Two helical stretches of the target meet at this site, and they pose a mixed chemical problem. A greasy, partly aromatic patch asks for a binder side chain that can cover it, while acidic and basic residues around it punish a misplaced charge and reward a matched one. The target is a Transposase InsH N-terminal domain-containing protein from Clostridium, and the sequence used may be only one domain of it. The binder is a nanobody. Every structure and every binding effect described here was computed, not measured.

Target sequence: MIISSNIKSENDHYKIFEAVKIAFAKLNSDIKSTKGRPRKYSDEQIVACILYGVKSSIFSLRELEYRIKQDYVFQSIIQLNQVPDYSTFSLRTKILEKHIYYGIYAMLVELINPETRLCAIDGTVL

Starting nanobody: EVQLVESGGGLVQPGGSLRLSCAASGRTSSIYAMAWFRQAPGQEREFVAGIILRFDASLYADSVRGRFTNSRDNSKNTLYLQMNSLRAEDTAVYYCAAKTSRDYYGTYFASEYDYWGQGTLVTVSS

Structure prediction before any mutation:
């Protein structure tokens, strides 16, 4: 199978979620966004969506909602069953500011040394 | 090339504490993560705790979370594992390991580690 831009996109999406995991591991904190109520979205999923927007240069929360809805691969990687609407992003980003900041830092560090895709073999048909 | 030397193992009663040390030498600047694994007789090595060095981000197996704590000295050449509230099931040979691969999720898996110490025995017994 030819390794395509979809594989590269999946690797980038994995790096987003890795950066989120690093941020939560570093901060070693249990952030509560609601008092005892079940949360539809984990804090990690919200931060992953915000980092997706940062990486993709999406500056509008409405566009972020729309773009993530079109990216089923990203949704699958972060185990997102339903995409948050823009108002959820707006409310949760204030609570998650430290995790978002550190996630961006971790993401930038990981991206300045990008993984070599399985060069693959994809290159052989060229 | 990285060399790892563990120390600090011994005999301790249930509920007691021990502090393990892992001194790293050689080309330590290439290390992405260090971890503690343990192996009881007849069992496979299992992940105990790890740290992603650049981010100072600590990871713990569920069985030790809240009881064991990673730390490092200022030189970052020595990894410590503070083990509190020890139980009989913590009895094992503890190994320090280091990996250069920048894969976060690989940090949990012994097969991803390139460098290993010789181990230090921890016995928790009355």
């Amino acid at each position: 199978m030819i390794i395509s831009s979809n594989i590269k996109s999946e690797n980038d999406h994995y790096k987003i979620f890795e950066a989120v995991k690093i941020a939560f591991a570093k901060l070693n904190s249990d952030i509560k966004s609601t008092k005892g109520r079940p949360r539809k979205y984990s804090d990690e999923q919200i931060v992953a969506c915000i980092l997706y927007g940062v990486k993709s240069s999406i500056f509008s929360l409405r566009e972020l909602e729309y773009r993530i809805k079109q990216d089923y691969v990203f949704q699958s990687i972060i185990q997102l069953n339903q995409v948050p609407d823009y108002s959820t992003f707006s409310l949760r980003t204030k609570i998650l500011e430290k995790h978002i900041y550190y996630g961006i830092y971790a993401m930038l560090v990981e991206l300045i040394n990008p993984e070599t895709r399985l060069c693959a073999i994809d290159g052989t048909v060229l | 090339e990285v060399q790892l030397v563990e120390s600090g193992g011994g005999l301790v009663q249930p509920g007691g504490s021990l502090r393990l040390s892992c001194a790293a030498s050689g080309r330590t600047s290439s290390i992405y993560a260090m971890a503690w694994f343990r192996q009881a007789p007849g069992q496979e090595r299992e992940f105990v705790a790890g740290i992603i060095l650049r981010f100072d981000a600590s990871l713990y197996a569920d069985s030790v979370r809240g009881r064991f704590t990673n730390s490092r000295d200022n030189s970052k050449n020595t990894l410590y594992l503070q083990m509190n509230s020890l139980r009989a099931e913590d009895t094992a040979v503890y190994y320090c390991a280091a990996k250069t691969s920048r894969d976060y999720y690989g940090t949990y898996f012994a097969s991803e580690y390139d460098y290993w110490g010789q181990g230090t025995l921890v016995t928790v017994s009355s």

Both chains are numbered sequentially, so the nanobody positions do not follow an antibody numbering scheme. In the starting model, CDR2 covered the greasy patch. Its Phe55 lay against target Ile22, Tyr102, Tyr105, Ala106 and Val109, flanked by Arg54 on Val109, Asp56 in a salt bridge with Lys26, and Ala57 against Ala25 and Lys26. CDR3 handled the charged side: Arg102 paired with target Glu110, Asp103 sat near the like-charged Glu18, and Tyr104 and Tyr105 both rested on Glu18 and Lys21, with Tyr104 also reaching Ile22.

## Mutant 1: Phe55 to Val, Ser101 to Asp, Asp103 to Glu, Gly106 to Leu

One edit fell in CDR2 and three in CDR3. Phe55 covered the greasy patch and made a backbone hydrogen bond to target Tyr102; Asp103 sat close to Glu18; Ser101 and Gly106 had no steady target contact. Together the edits were predicted to destabilize the complex severely, and the starting design remained the incumbent. The model could not place this mutant reliably. Val is much smaller than Phe and may have left the patch poorly covered, but the four effects cannot be separated.

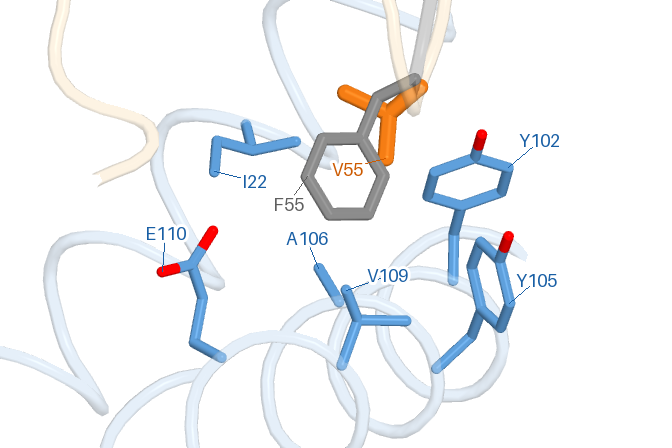
Close-up of Phe55 to Val laid onto the earlier design's pose, with the old side chain gray, the new one orange, and target Ile22, Tyr102, Tyr105, Ala106, Val109 and Glu110 blue. Dashes in these pictures mark polar contacts in a single prediction; only those that persist from model to model count as bonds in the text.

## Mutant 2: Ser101 to Pro

Ser101, in CDR3, touched nothing steadily on the target. With Pro in its place, predicted affinity decreased sharply, and the incumbent stood. No dependable pose emerged. Lost contacts cannot explain this, since there were none to lose; proline's restricted backbone may have disturbed the loop.

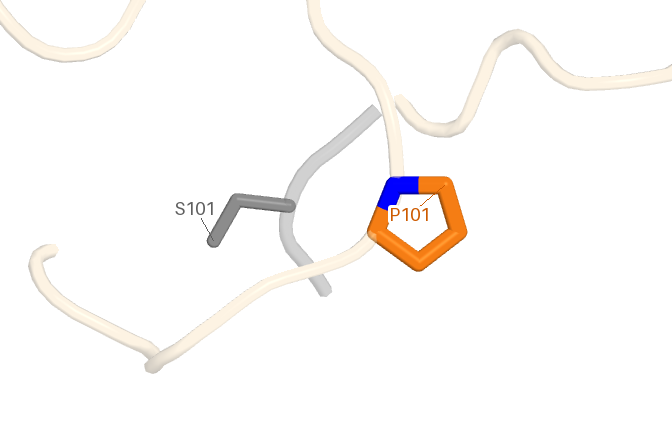
Close-up of Ser101 to Pro laid onto the earlier design's pose, with no target residue close enough to be drawn.

## Mutant 3: Asp56 to Asn

In CDR2, Asp56 formed a salt bridge with target Lys26. Asn is nearly the same size but carries no charge. The modelled interaction got weaker, so the edit was dropped. The predicted pose was too uncertain to read new contacts from; loss of the charge attraction to Lys26 is the likely reason.

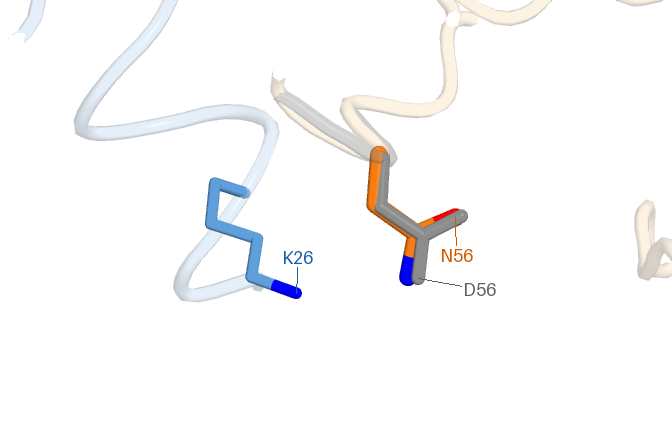
Close-up of Asp56 to Asn laid onto the earlier design's pose, with target Lys26 drawn.

## Mutant 4: Arg54 to Tyr

Arg54 of CDR2 lay against target Val109 and had no partner for its charge. Replacing it with Tyr was predicted to stabilize the complex, and this mutant became the incumbent. Tyr54 kept the contact with Val109 and added both packing and a hydrogen bond to target Tyr105. An aromatic ring with a hydroxyl probably suits this greasy but partly polar spot better than an unpaired positive charge.

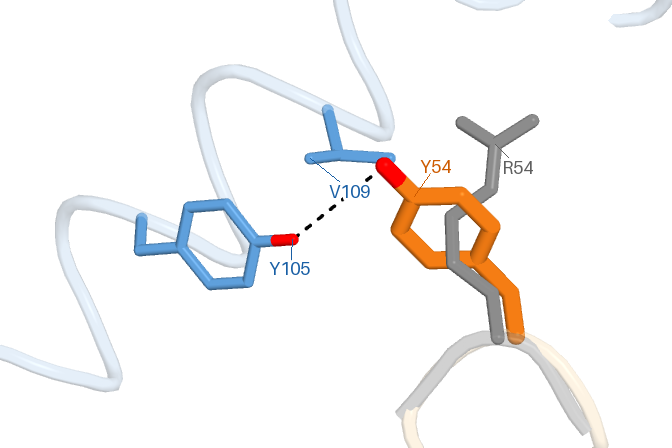
Close-up of Arg54 to Tyr, with target Tyr105 and Val109 drawn.

## Mutant 5: Ala57 to Thr

Ala57, also in CDR2, nestled against target Ala25 and Lys26. Thr is bulkier and adds a hydroxyl. Predicted affinity fell by a large margin, and the incumbent was kept. The model gave no trustworthy placement for the mutant, so the reason can only be inferred: there may be little room for a larger side chain here.

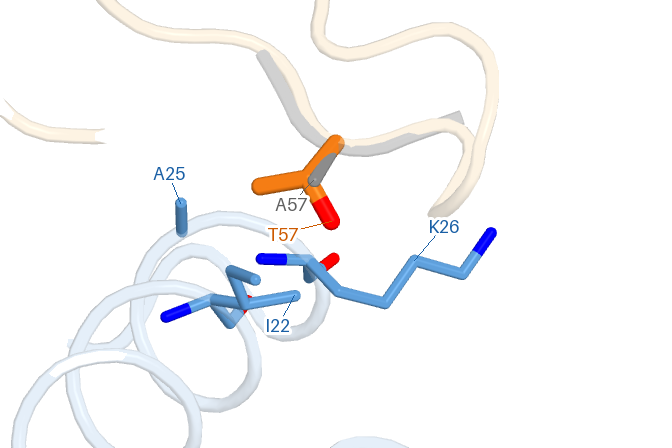
Close-up of Ala57 to Thr laid onto the earlier design's pose, with target Ile22, Ala25 and Lys26 drawn.

## Mutant 6: Phe55 to Tyr

This edit added a single hydroxyl to the ring at the center of the patch, where Phe55 touched target Ile22, Tyr102, Tyr105, Ala106 and Val109. The modelled interaction got stronger, and Tyr55 was carried forward. It kept all five contacts and gained packing on Glu110. Its side chain hydrogen-bonded to Glu110 and to the backbone of Ala106, while its own backbone bonded to Lys26. The hydroxyl probably helped by adding polar bonds without giving up the ring.

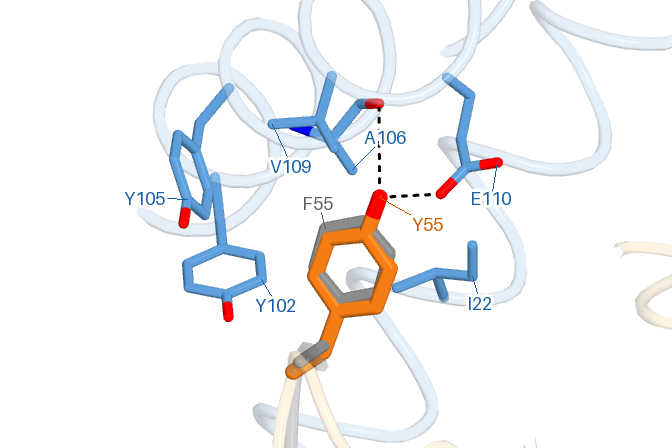
Close-up of Phe55 to Tyr, with target Ile22, Tyr102, Tyr105, Ala106, Val109 and Glu110 drawn.

## Mutant 7: Tyr54 to Leu, Tyr55 to Gly, Tyr104 to Phe, Tyr105 to Pro

Four tyrosines were replaced at once. Tyr54 held target Tyr105 and Val109, Tyr55 covered the patch and bonded to Glu110, and Tyr104 and Tyr105 both lay on Glu18 and Lys21, with Tyr104 also on Ile22. The set was predicted to destabilize the complex strongly, leaving the incumbent in place. No reliable pose was found. Much aromatic surface and several hydroxyls went together, so no single edit can be blamed.

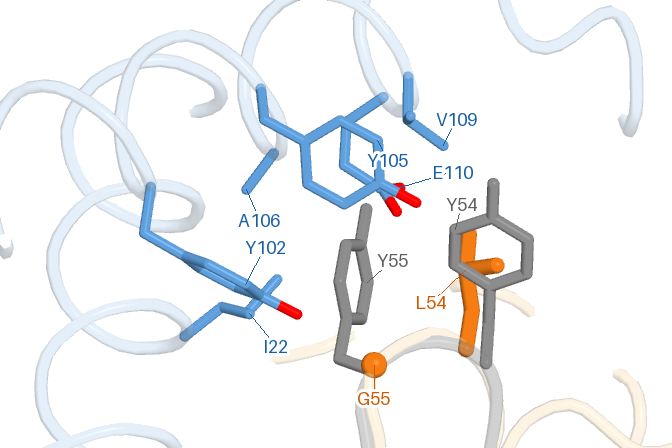
Close-up of Tyr55 to Gly and Tyr54 to Leu laid onto the earlier design's pose, with target Ile22, Tyr102, Tyr105, Ala106, Val109 and Glu110 drawn.

## Mutant 8: Asp103 to Gly, Phe109 to Tyr, Glu112 to Ala, Tyr115 to Phe

All four edits lay in CDR3. Asp103 placed a negative charge near target Glu18; Phe109, Glu112 and Tyr115 made no steady contact with the target. Predicted affinity increased, and all four edits were carried into the new incumbent. Gly103 made only slight contact with Glu18, and the other three positions still had no steady contact. Relief of the repulsion between Asp103 and Glu18 is a plausible reason, but the edits were never tested apart.

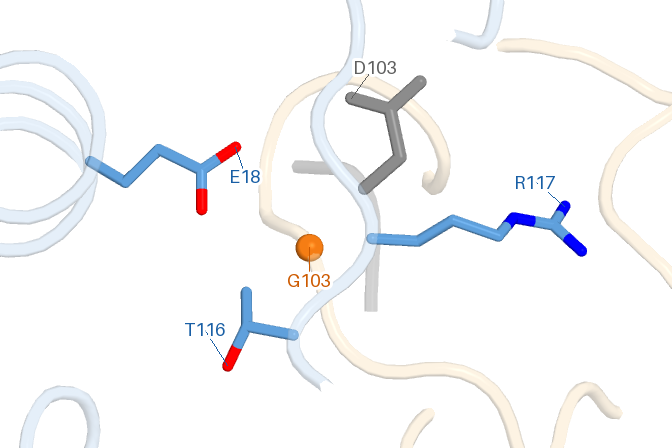
Close-up of Asp103 to Gly, with target Glu18, Thr116 and Arg117 drawn.

## Mutant 9: Asp56 to Asn

The charge-removing edit at position 56 was repeated on the new incumbent, in which Asp56 touched target Lys26 only lightly. The mutant was again predicted to bind less well, and Asp56 stayed. Asn56 met Lys26 just as lightly, though the binder's pose shifted. The contacts hardly differ, but losing a negative charge near a lysine would fit both tests.

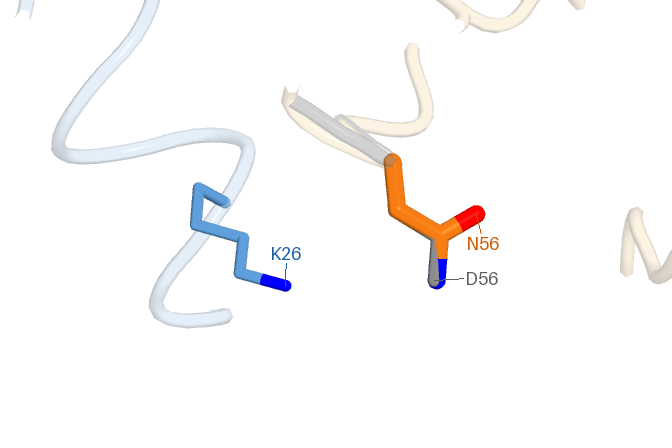
Close-up of Asp56 to Asn, with the old binder laid onto the new pose and target Lys26 drawn.

## Mutant 10: Tyr104 to Arg

Tyr104 of CDR3 rested on target Glu18, Lys21 and Ile22, and its backbone hydrogen-bonded to Glu18. Arg put a long, positively charged chain there. The modelled interaction weakened, and the incumbent held. The pose moved, leaving Arg104 with a marginal contact to Asn11. Arg102 gained hydrogen bonds to Lys15 and Val109, and Tyr54 reached Leu118, but Tyr54 lost its packing on Tyr105, Tyr55 on Tyr102, and Ala57 on Ala25. Losing the aromatic ring is the likely cause.

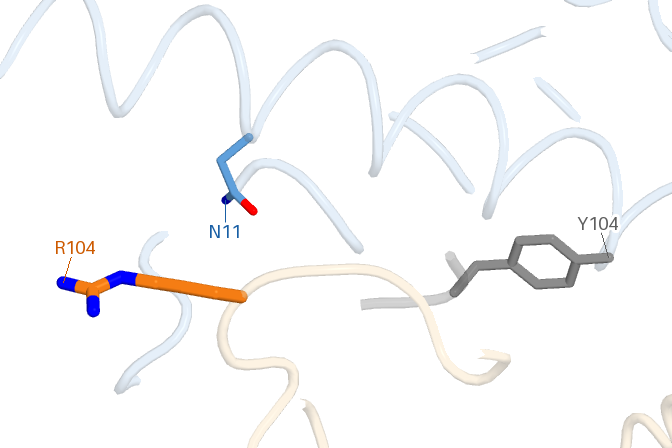
Close-up of Tyr104 to Arg, with the old binder laid onto the new pose and target Asn11 drawn.

## Mutant 11: Arg102 to Tyr

Arg102, in CDR3, formed a salt bridge with target Glu110 and packed on Asn113. Tyr offered a ring but no charge. This was predicted to destabilize the complex, and Arg102 was retained. Tyr102 of the binder still touched Glu110 and Asn113, and Tyr105 gained a backbone hydrogen bond to Glu18. However, Tyr54 lost its contacts with target Tyr105, and Tyr55 its backbone bond to Lys26. The missing salt bridge probably mattered most.

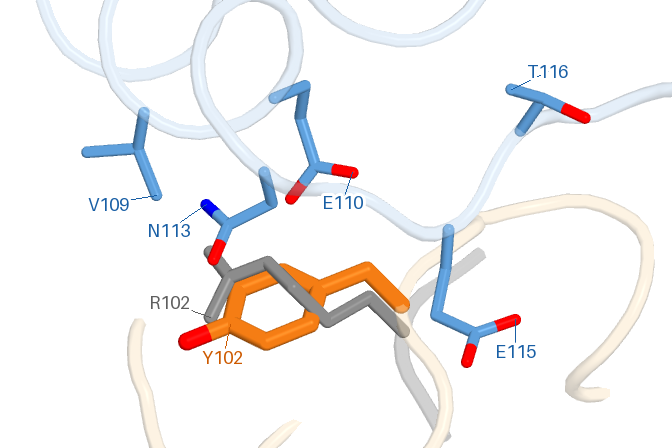
Close-up of Arg102 to Tyr, with target Val109, Glu110, Asn113, Glu115 and Thr116 drawn.

## Mutant 12: Tyr104 to Lys

Lys was the next replacement for Tyr104 and its contacts with target Glu18, Lys21 and Ile22. Predicted affinity decreased, so the edit was not kept. In a shifted pose, Lys104 lay on Asn11 instead. New contacts formed from Leu59 to Lys21, Arg102 to Glu110 and Thr107 to Glu18, while Tyr54, Ala57 and Tyr105 lost packing on Tyr105, Ala25 and Glu18, respectively. As with Arg, a flexible charged chain probably could not replace the ring.

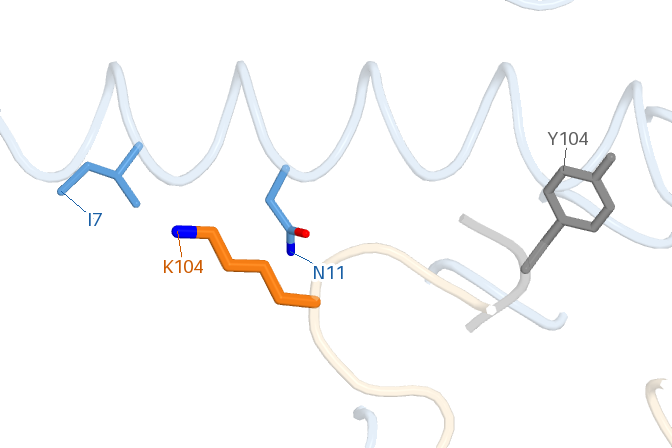
Close-up of Tyr104 to Lys, with the old binder laid onto the new pose and target Ile7 and Asn11 drawn.

## Mutant 13: Ser58 to Met

Ser58, in CDR2, made only a faint contact with target Ala25. Met is larger and greasier. The predicted strength of the complex was essentially unchanged, and the incumbent remained. Met58 touched Ala25 as faintly as Ser58 had, so the extra bulk apparently found nothing new to cover.

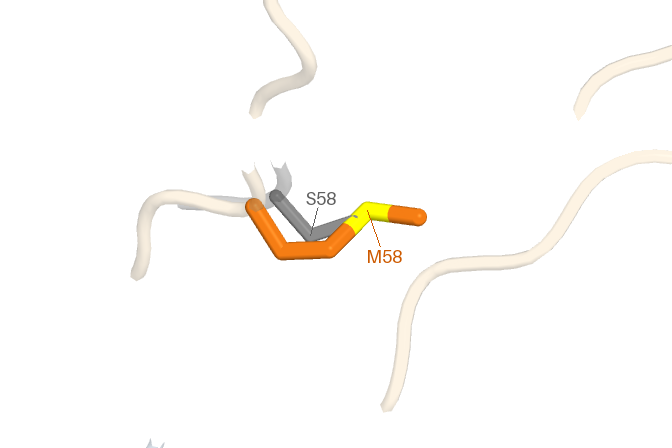
Close-up of Ser58 to Met, with no target residue close enough to be drawn.

## Mutant 14: Tyr55 to Thr

Tyr55 covered target Ile22, Tyr102, Tyr105, Ala106, Val109 and Glu110, with a side-chain hydrogen bond to Glu110 and a backbone one to Lys26. Thr keeps a hydroxyl but has no ring. Predicted affinity stayed about level, and Tyr55 was retained. Thr55 kept only the backbone bond. The pose shifted: Tyr32 packed on Glu110, and Tyr54 gained Ala106 and a hydrogen bond to Glu110, while Tyr54's bond to Tyr105 and Arg102's salt bridge were lost. Those new tyrosine contacts may have offset the losses.

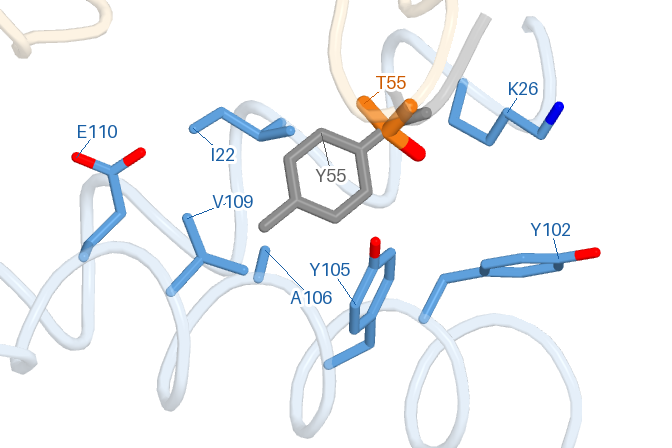
Close-up of Tyr55 to Thr, with target Ile22, Lys26, Tyr102, Tyr105, Ala106, Val109 and Glu110 drawn.

## Mutant 15: Ile52 to Ala

Ile52, in CDR2, had only a slight contact with target Ile22. Ala trims most of its side chain. The mutant was predicted to be far less stable as a complex, and the incumbent stood. No confident placement was available. So slight a contact does not explain so large a loss; Ile52 may matter more for supporting the loop than for touching the target.

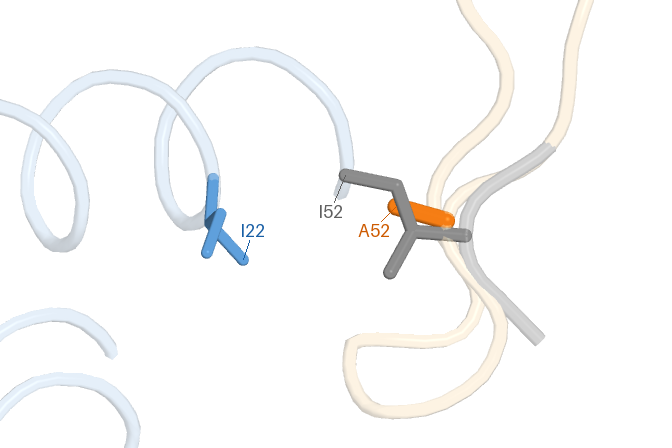
Close-up of Ile52 to Ala laid onto the earlier design's pose, with target Ile22 drawn.

## Mutant 16: Tyr104 to His

His kept an aromatic ring at position 104, but a smaller and more polar one than the Tyr that lay on target Glu18, Lys21 and Ile22. The modelled interaction became much weaker, and Tyr104 stayed. His104 had no steady target contact in the shifted pose, and Tyr105 lost its packing on Glu18. The smaller ring probably could not supply the same cover.

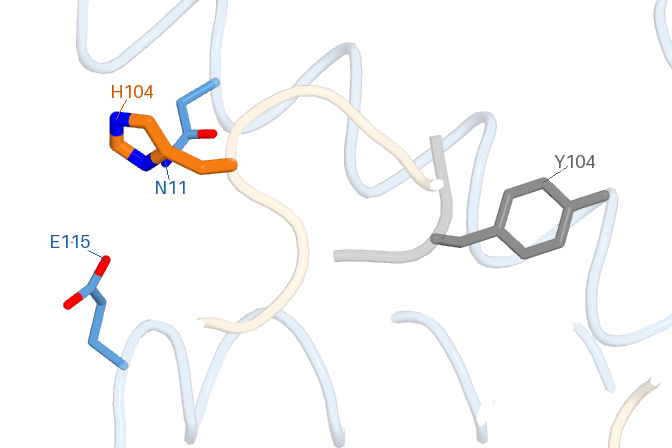
Close-up of Tyr104 to His, with the old binder laid onto the new pose and target Asn11 and Glu115 drawn.

## Mutant 17: Tyr55 to Ser, Leu59 to Met, Gly103 to His, Tyr109 to Lys

Of these four residues, Tyr55 covered the greasy patch and Gly103 lightly touched target Glu18, while Leu59 and Tyr109 had no steady contact. Predicted affinity dropped steeply, and the incumbent was kept. Ser55 retained only its backbone bond to Lys26, and Met59 gained Ala25. With the pose shifted, Tyr54 lost its bond to Tyr105, and Arg102 lost both Glu110 and Asn113. Lost aromatic cover probably contributed, but the edits cannot be separated.

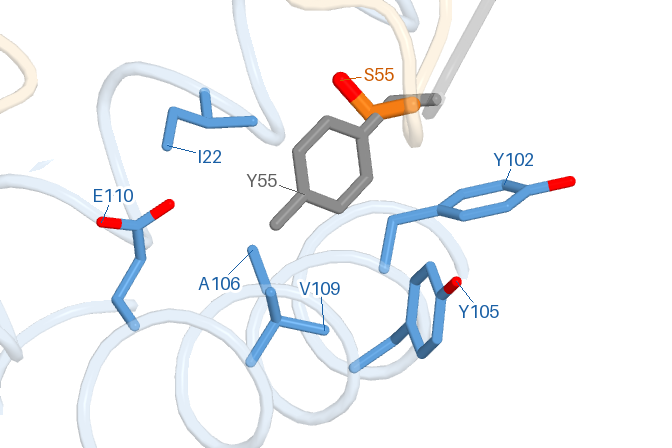
Close-up of Tyr55 to Ser, with target Ile22, Tyr102, Tyr105, Ala106, Val109 and Glu110 drawn.

## Mutant 18: Ile52 to Met, Tyr54 to Lys, Asp56 to Phe, Leu59 to Phe

These edits rebuilt much of CDR2. Ile52 lightly touched target Ile22, Tyr54 packed on and bonded to Tyr105 while also covering Val109, Asp56 was near Lys26, and Leu59 had no steady contact. The combination was predicted to destabilize the complex greatly, and it was rejected. The model settled on no dependable pose. Losing the Tyr54 ring and the Asp56 charge may both have hurt, though neither was isolated here.

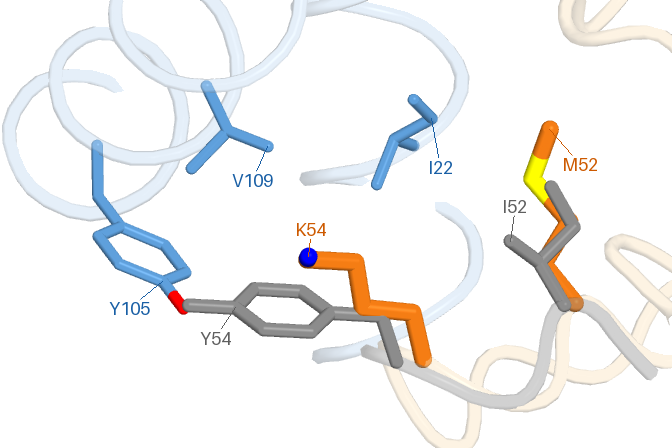
Close-up of Tyr54 to Lys and Ile52 to Met, with target Ile22, Tyr105 and Val109 drawn.

## The final design and what this target wants

The overall best was mutant 8, which combined Tyr54 and Tyr55 with the four CDR3 edits. Its predicted affinity was far above that of the starting design, although confidence in the modelled interface was only moderate.

Final nanobody: EVQLVESGGGLVQPGGSLRLSCAASGRTSSIYAMAWFRQAPGQEREFVAGIILYYDASLYADSVRGRFTNSRDNSKNTLYLQMNSLRAEDTAVYYCAAKTSRGYYGTYYASAYDFWGQGTLVTVSS

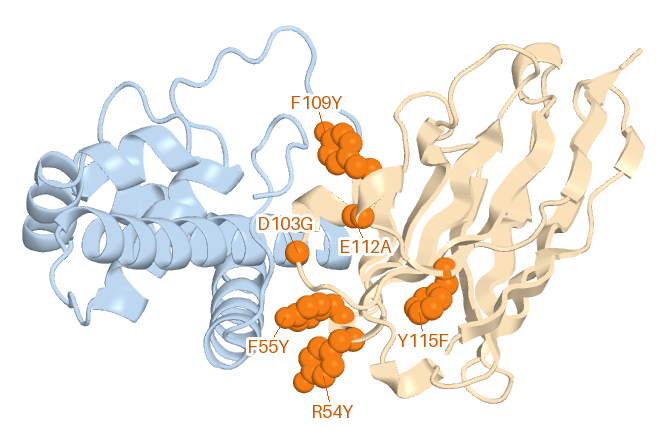
The whole final complex, with the target pale blue, the binder pale orange, and the side chains that differ from the start shown as orange spheres.

The predictions favor a tyrosine-rich CDR2 over the patch formed by target Ile22, Tyr102, Tyr105, Ala106 and Val109. Tyr suited position 54 better than Arg, and position 55 better than Phe. Position 55 carries a caveat: Thr scored about level by way of a shifted pose, while Val, Gly and Ser failed only in company with other edits.

Around the patch, charge should be matched. Position 56 favors Asp, near target Lys26, and position 102 favors Arg, opposite Glu110. Near Glu18, a small uncharged residue at position 103 looks preferable to an acid, though that edit was never tested alone.

Position 104 favors Tyr, since Arg, Lys and His all lost its contacts and weakened the predicted complex; Phe was tried only within a failed group. Position 57 favors small Ala over Thr. Ile52 and Ser101 are best left alone despite their scant contact with the target, as Ala and Pro there were each predicted to be very costly. Position 58 tolerated Met without benefit. Above all, the predictions advise against stripping rings from several CDR positions at once, or giving up a charge that already has its partner.